User: A phenylalanine on a helix stands out at this site on a JAB domain-containing protein. How does my nanobody meet it?

Target: MWKQEAEKHFQGCKPAEGCGLLAEKDGKEFFWPCKNLASHLDVEITFAIDPLDYAACEDSGAEVLAVIHSHVEGGAEPSEADKKNCRIFMLDWYIYSIQDDNWHYMETELC

Starting nanobody: QVQLVESGGGLVQPGRSLRLSCAASGYTGTFFRMAWYRQAPGKQRELVASIFSSGSTDYADSVKGRFTISRDNGKNTVYLQMNSLKPEDTAVYYCNVDFGPYWGQGTQVTVSS

Predicted starting complex, target first:
């Protein structure tokens, strides 16, 4: 259910990596789409979730369970930058590969 | 476990200046990006300024030429020098690091005659 919503969002974000949050409210999990700010920065990064979208998710009363982002090319395996971000957020992480149409799940303890 | 503590806010008259500080703890490295956001009553939180570890800066159009962001990497501290304050700068100011999920309590800036 939330994976289908995320995949739709990621397709709309191409050629940039898409991102969002896995959130829960009232016992229901859902996808919260977020802006990836990296496409607007003059720096060498491919992923930077907009903190305003994160804050808005929490302000809606939802609990954030995981961060989700896409790889447009290549597989769903996390990059070193992805692992660093996982350690910073201290949340579980999902990566969707658009190219391979598969997912990778990473527990925060393994980052 | 990143903790952010904002300070330096206050009540000032239009045209005056304030200097905000944000100390970050719970992380032993250098943050790639430090930033200031603000939230006025009844409005969404907005980006005010950002500074990268490279020294590159970016500002909201509404504050360009009046506000200056700076950082001290040795102290993991970011500053916002706010000059020529206007009533529309009234907001709670928050800092953020590395596009992360951590926010402090914020510091209130009120600009009123």
């Amino acid at each position: 259910m939330w994976k289908q919503e995320a995949e739709k969002h990621f397709q709309g974000c191409k050629p940039a990596e898409g991102c969002g949050l896995l959130a829960e409210k009232d016992g229901k999990e859902f996808f919260w789409p977020c802006k990836n700010l990296a496409s607007h920065l003059d720096v060498e990064i491919t992923f930077a979730i907009d903190p305003l979208d994160y804050a808005a998710c929490e302000d809606s009363g939802a609990e954030v369970l995981a961060v989700i982002h896409s790889h447009v090319e290549g597989g769903a395996e996390p990059s070193e930058a992805d692992k660093k971000n996982c350690r910073i957020f201290m949340l579980d992480w999902y990566i969707y590969s658009i190219q391979d149409d598969n997912w990778h799940y990473m527990e925060t303890e393994l980052c | 476990q990143v903790q952010l503590v904002e300070s330096g806010g206050g009540l000032v008259q239009p045209g005056r200046s304030l200097r905000l500080s944000c100390a970050a703890s719970g992380y032993t490295g250098t943050f790639f990006r430090m930033a200031w956001y603000r939230q006025a009553p009844g409005k969404q939180r907005e980006l005010v300024a950002s500074i990268f570890s490279s020294g590159s800066t970016d500002y909201a159009d509404s504050v360009k030429g009046r506000f200056t962001i700076s950082r001290d990497n040795g102290k993991n501290t970011v500053y916002l020098q706010m000059n020529s304050l206007k009533p529309e700068d009234t907001a709670v100011y928050y800092c953020n690091v590395d596009f992360g999920p951590y926010w402090g309590q914020g510091t209130q800036v009120t600009v009123s005659s």

Expert: Structures here are computed, and each verdict on binding is predicted from them, not measured. Numbering runs sequentially along each chain, not by an antibody scheme.

That phenylalanine is target Phe89, which joins Tyr54 in touching the binder's CDR3 Pro101. Binder Phe99 lies against target Leu37, Leu41, Ala48 and Pro51, while binder Phe32 and Phe52 reach target Val43.

User: What happens with Ser54Asp in the binder's CDR2 and Pro101Arg in CDR3?

Expert: The pair ranks better and becomes the working design. The pose shifts, proline's packing disappears, and binder Phe99 leaves target Pro51. Neither new residue holds a steady contact, so the contacts don't explain the gain.

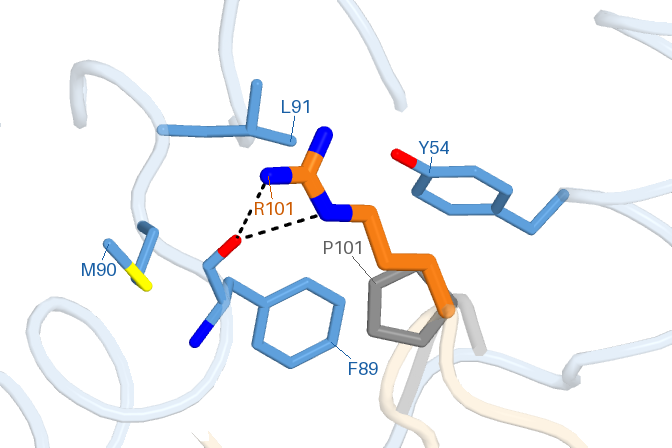
Pro101Arg is shown with target Tyr54 and Phe89, the old side chain gray, the new one orange and the target blue. Only one of the repeated predictions is pictured each time, with dashes for its possible hydrogen bonds; the text follows the consensus of the predictions, so the two can differ.

User: And Phe52Val, Phe99Tyr and Gly100Val?

Expert: This design ranks worse. In a shifted pose, Tyr99 gains packing against target Leu37, Ala48 and Pro51, and Val100 reaches target Ile88, while position 52 stays disengaged. Added contacts alone evidently don't ensure improvement.

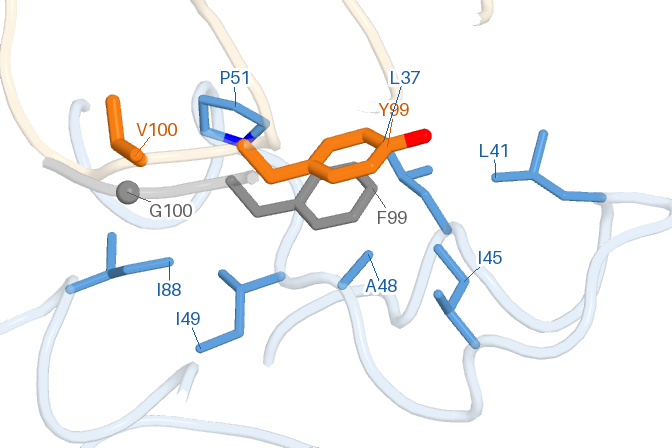
Phe99Tyr and Gly100Val appear with target Leu37, Ala48, Pro51 and Ile88.

User: What about Asn96Trp and Phe99Leu in CDR3?

Expert: The predicted effect is strongly negative. Neither position has a steady partner in the working design, and the variant cannot be placed reliably, leaving the cause unclear.

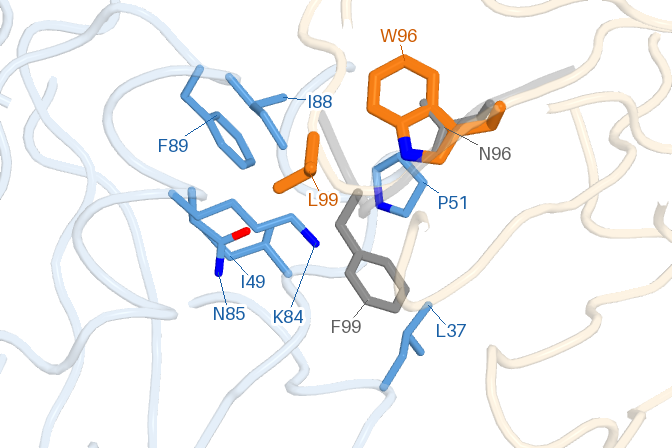
Phe99Leu and Asn96Trp are laid onto the earlier pose, with target Pro51 and Phe89.

User: How do Phe32Ile and Arg33Leu in CDR1 fare with Phe52Leu in CDR2?

Expert: They are predicted to be beneficial, and all are carried forward. The pose shifts, and these previously disengaged positions find partners: Ile32 meets target Thr46, Leu33 target Leu37 and Ala48, and Leu52 target His40 and Leu41. Medium aliphatic side chains plausibly suit this largely nonpolar loop. Binder Val2 and Tyr27 also reach target Phe89, and Tyr27 hydrogen-bonds to target Asn85.

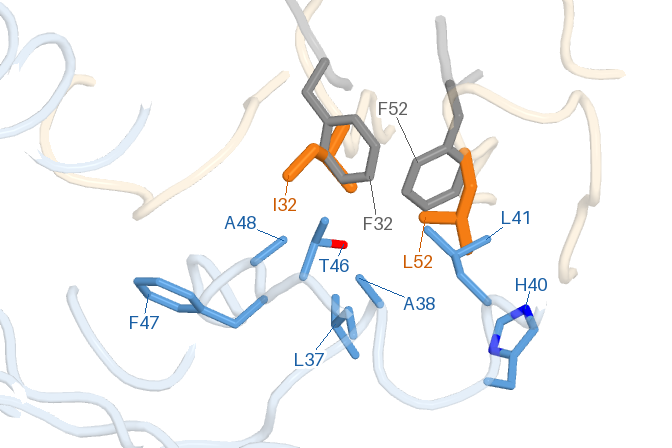
Phe32Ile and Phe52Leu are shown with target His40, Leu41 and Thr46.

User: Suppose Tyr27Ser in CDR1 comes with Ser56Gln in CDR2.

Expert: That ranks worse. Tyr27 spans target Lys84, Ile88 and Phe89 and bonds to Asn85, whereas serine offers only a hydrogen bond to Lys84. Gln56 turns a glancing contact with target His40 into a hydrogen bond, but this may not repay the loss of a ring lying along the helix.

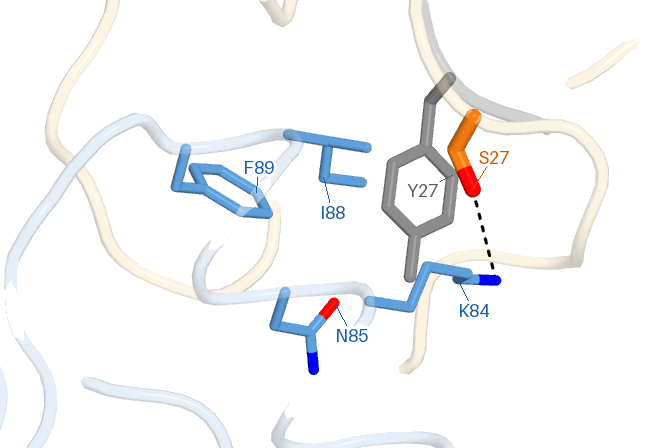
Tyr27Ser appears with target Lys84, Asn85, Ile88 and Phe89.

User: What do Thr28Ser and Gly100Asp do?

Expert: They are predicted to be very harmful. Position 28 loses its backbone hydrogen bond with target Lys84. Gly100 skims target Ile49, Pro51 and Tyr54, but Asp100 sits against Phe89 instead, and binder Tyr27 loses target Asn85 and Phe89. A carboxylate may fit poorly in glycine's nonpolar surroundings.

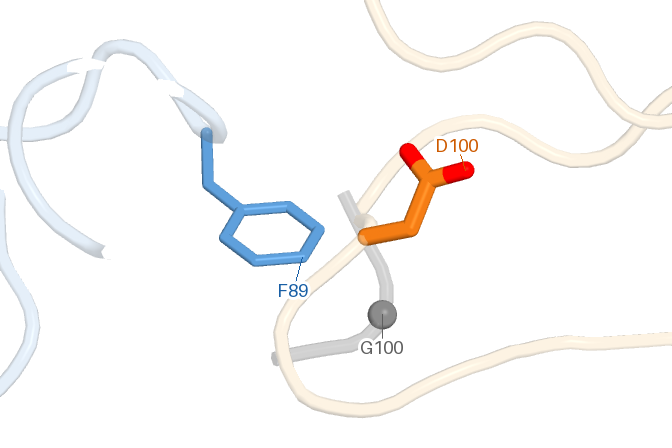
Gly100Asp is shown with target Phe89, the old binder laid onto the new pose.

User: And Phe31Val, Ile32Lys and Phe99Trp?

Expert: The design ranks far worse, with no dependable pose. In the working design, Phe31 grazes target Phe89, Ile32 meets target Thr46, and Phe99 now nestles among target Phe47, Ile49, Asn85, Phe89 and Trp93. Tryptophan could overfill that pocket, or lysine's charge could be unwelcome by the loop.

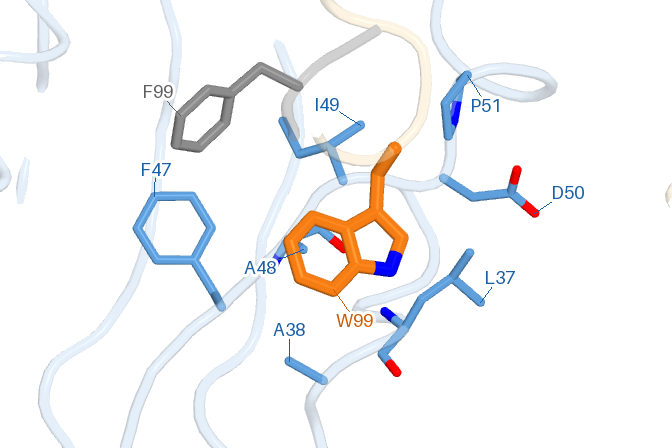
Phe99Trp is laid onto the earlier pose, with target Phe47 and Ile49.

User: How about Gly100Val with Tyr102Gly?

Expert: The predicted effect is strongly negative. Tyr102 rests against target Phe89 and hydrogen-bonds to its backbone, while Gly102 does neither. Val100 only brushes that phenylalanine, and binder Val2 and Tyr27 leave it, suggesting that the contacts around it depend on one another.

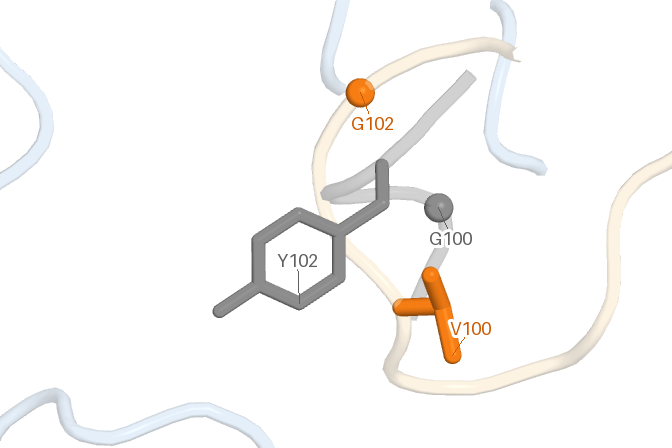
Gly100Val and Tyr102Gly are shown with the old binder laid onto the new pose.

User: What comes of Ser56Leu, Asp98Trp and Tyr102Phe?

Expert: Together they are predicted to be highly deleterious. Where Asp98 hardly reaches the target, Trp98 bonds to the backbone of target Phe47 and packs against Phe47, Ala48, Asn85, Phe89 and Trp93. However, Leu56 and Phe102 have no stable partners, and binder Tyr27 loses target Asn85 and Phe89. Tryptophan may be competing for the pocket that binder Phe99 already fills.

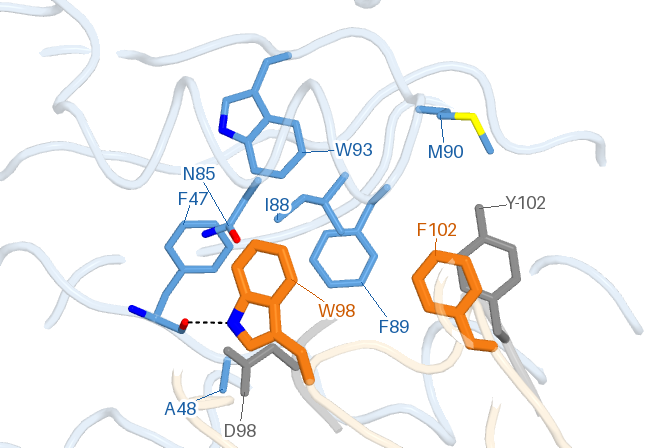
Asp98Trp and Tyr102Phe appear with target Phe47, Phe89 and Trp93.

User: What if Leu33Glu accompanies the reversion Arg101Pro?

Expert: That ranks far worse, and no pose is trustworthy. In the working design, Arg101 now lies along target Tyr54, Phe89 and Leu91 and hydrogen-bonds to the backbone of Phe89 and Met90. Proline cannot donate such bonds, and Glu33 would bring charge to nonpolar target Leu37 and Ala48. Either could be responsible.

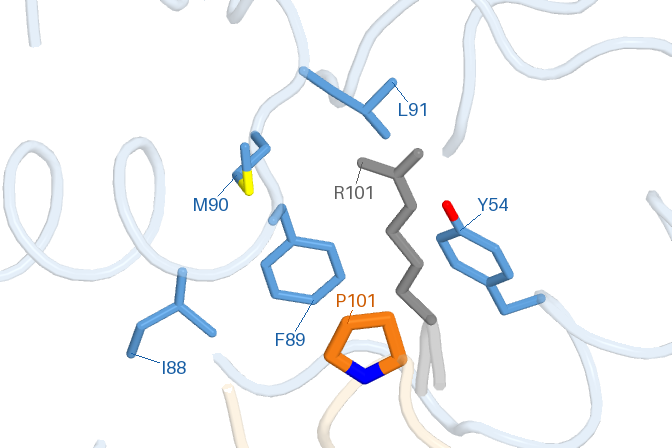
Arg101Pro is shown with target Tyr54, Phe89, Met90 and Leu91.

User: And Asp98Arg with Arg101Trp?

Expert: The pair is predicted to be very harmful, leaving the binder's placement uncertain. Tryptophan probably cannot reproduce Arg101's bonds to the target backbone, while Arg98 reverses a charge and adds bulk where aspartate only skims target Ala48 and Phe89.

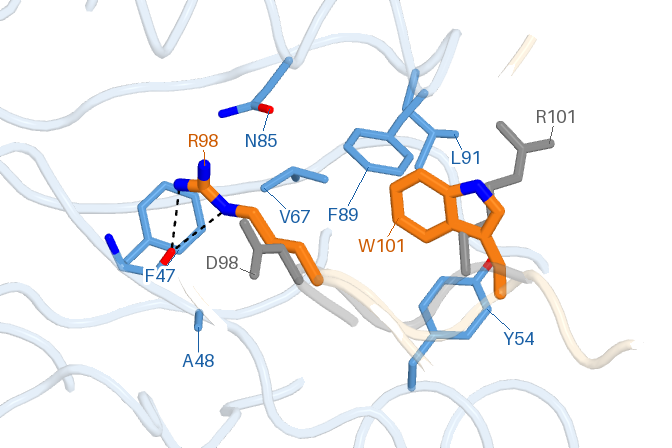
Arg101Trp and Asp98Arg appear with target Ala48, Tyr54 and Phe89.

User: How do Tyr27Phe, Phe31His and Asp98Leu compare?

Expert: They rank far worse and yield no reliable pose. Phe27 lacks tyrosine's hydroxyl, a likely partner for target Asn85. But the other edits change the polarity of positions bordering target Phe89, so the hydroxyl cannot be singled out.

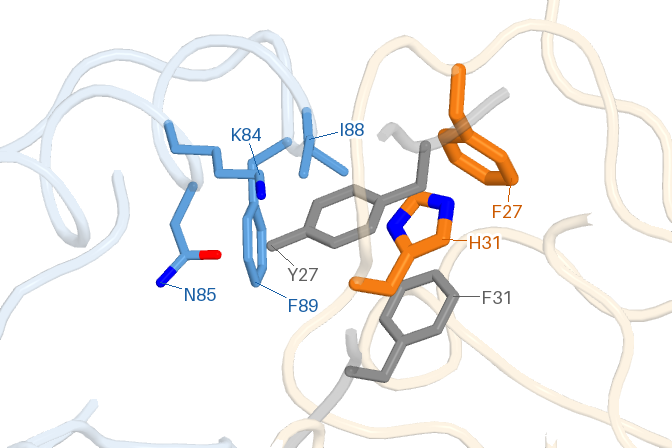
Tyr27Phe and Phe31His are shown with target Asn85 and Phe89.

User: What about Leu33Val, Phe99Val and Tyr102Leu?

Expert: The predicted effect is negative. Val33 keeps leucine's contacts with target Leu37 and Ala48. Val99 retains only target Phe89 from its pocket, and Leu102 touches that ring without tyrosine's bond to the backbone. The smaller CDR3 side chains seem to lack the reach of the aromatics.

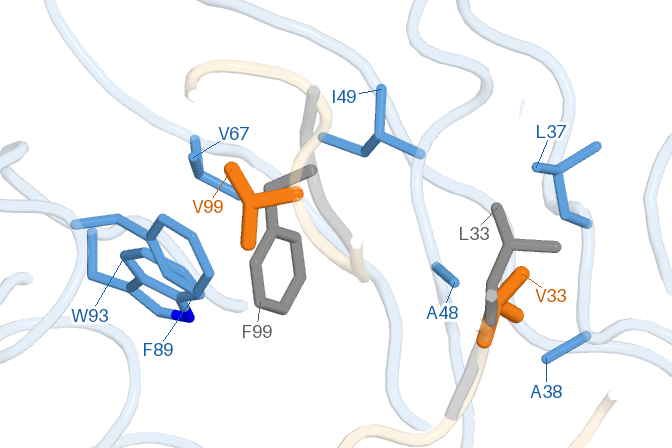
Phe99Val and Leu33Val appear with target Leu37, Ala48, Phe89 and Trp93.

User: And Gly29Tyr in CDR1, paired with Arg101Trp?

Expert: This is predicted to be deleterious. Gly29 merely grazes target Lys84, whereas Tyr29 packs against Lys84 and Ile88 and bonds to Asn85. Binder Tyr27 loses its own contacts with Lys84 and Asn85, so one tyrosine appears to displace the other. Trp101 keeps target Tyr54 and Phe89 but lacks arginine's hydrogen bonds.

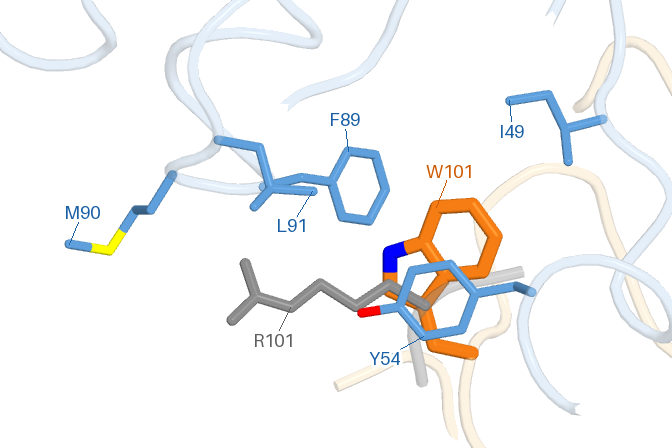
Arg101Trp is shown with target Tyr54, Phe89 and Met90.

User: What happens with Thr28Asp and Ile32Val?

Expert: They are predicted to be helpful and join the working design. Asp28 keeps the backbone hydrogen bond with target Lys84, and Val32 still meets target Thr46. Aspartate's charge may complement that lysine, though neither edit is isolated. Binder framework Tyr37 gains a hydrogen bond to target Asp50, but that also appears in designs that rank worse.

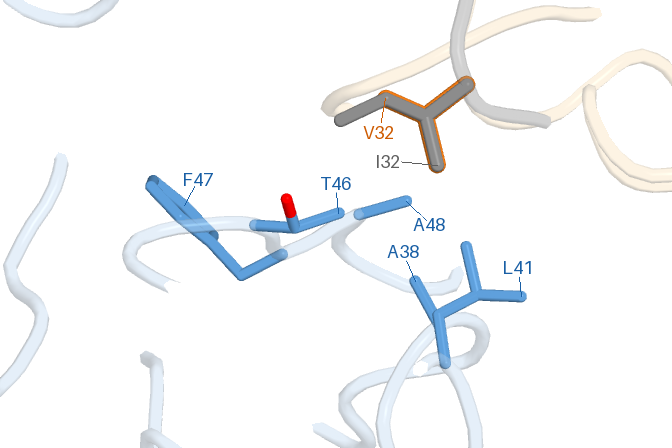
Ile32Val appears with target Leu41, Thr46 and Ala48.

User: How about Gly100Leu and Arg101Phe?

Expert: The design ranks far worse. Phe101 packs against target Ile49, Tyr54 and Leu91 but gives up arginine's bonds to the backbone. Leu100 leaves glycine's spot and only brushes target Phe89, on which binder Tyr102 loses its packing. Nonpolar bulk seems a poor substitute for the glycine and arginine pair.

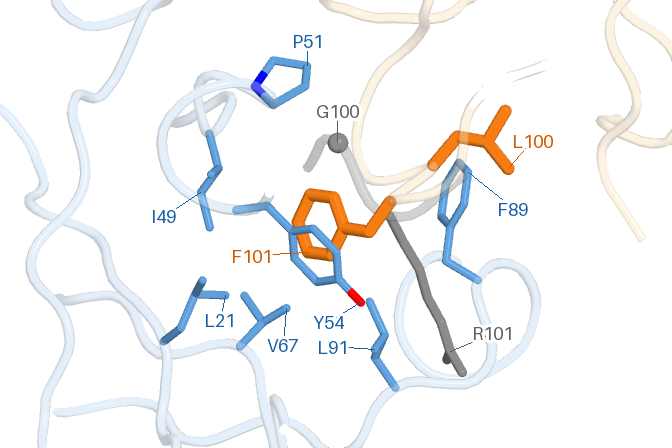
Arg101Phe and Gly100Leu are shown with target Ile49, Tyr54, Phe89 and Leu91.

User: And Leu52Ser with Gly100Leu?

Expert: The predicted effect is strongly negative, with no credible pose. Serine would probably forfeit Leu52's packing against target Ala38, His40 and Leu41, and Leu100 may crowd the space by target Ile49, Pro51 and Tyr54.

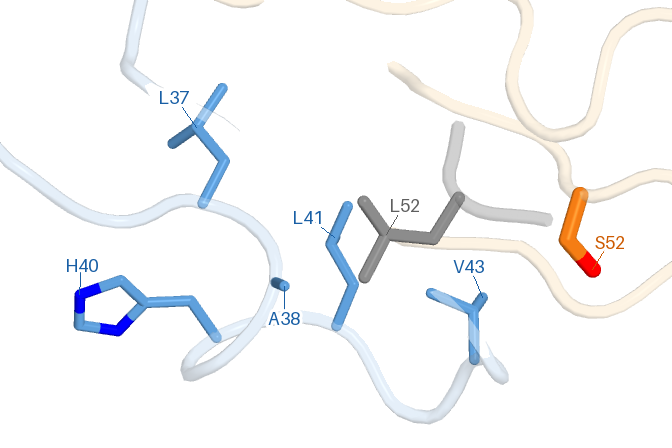
Leu52Ser appears with target Ala38, His40 and Leu41.

User: What do Leu52Asp and Arg101Phe give?

Expert: They are predicted to be very harmful, and the pose is again unresolved. Asp52 would put a charge where leucine covers target Ala38 and Leu41, while the Phe101 ring cannot hydrogen-bond to the target backbone as arginine does. Both could contribute.

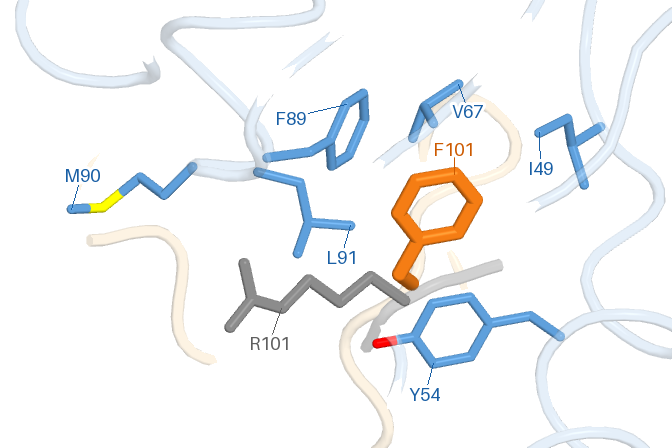
Arg101Phe is shown with target Tyr54, Phe89, Met90 and Leu91.

User: Which design is best overall?

Expert: The working design carrying Thr28Asp, Phe32Val, Arg33Leu, Phe52Leu, Ser54Asp and Pro101Arg. It ranks far better than the start, and its interface is predicted with confidence.

Its sequence: QVQLVESGGGLVQPGRSLRLSCAASGYDGTFVLMAWYRQAPGKQRELVASILSDGSTDYADSVKGRFTISRDNGKNTVYLQMNSLKPEDTAVYYCNVDFGRYWGQGTQVTVSS

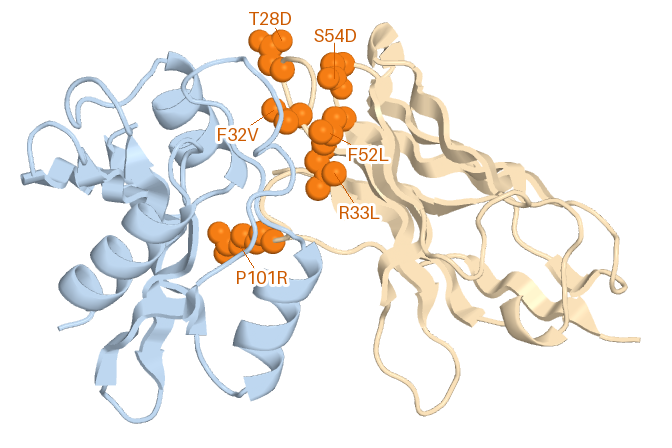
The whole final complex shows the target in pale blue and the binder in pale orange, with side chains that differ from the start as orange spheres.

User: So what does this target want from a binder?

Expert: The predictions favor surrounding target Phe89 with both packing and hydrogen bonds. On the binder, that means Tyr27 along the helix and bonded to target Asn85, Phe99 in the pocket by target Phe47 and Trp93, and Arg101 and Tyr102 bonded to the target backbone.

Against the target loop from Leu37 to Ala48, they favor modest aliphatic side chains: valine or isoleucine at binder position 32, and leucine at 33 and 52. Aspartate is accommodated at 28 and 54, while framework Tyr37, Arg45 and Trp103 cover target Pro51 and Leu52.

They disfavor charge at binder positions 32, 33 and 52, bulk at 98, any tested replacement of Phe99 or Gly100, and new packing that costs the hydrogen bonds around target Phe89. Because every design combines edits, these preferences for single positions remain inferences.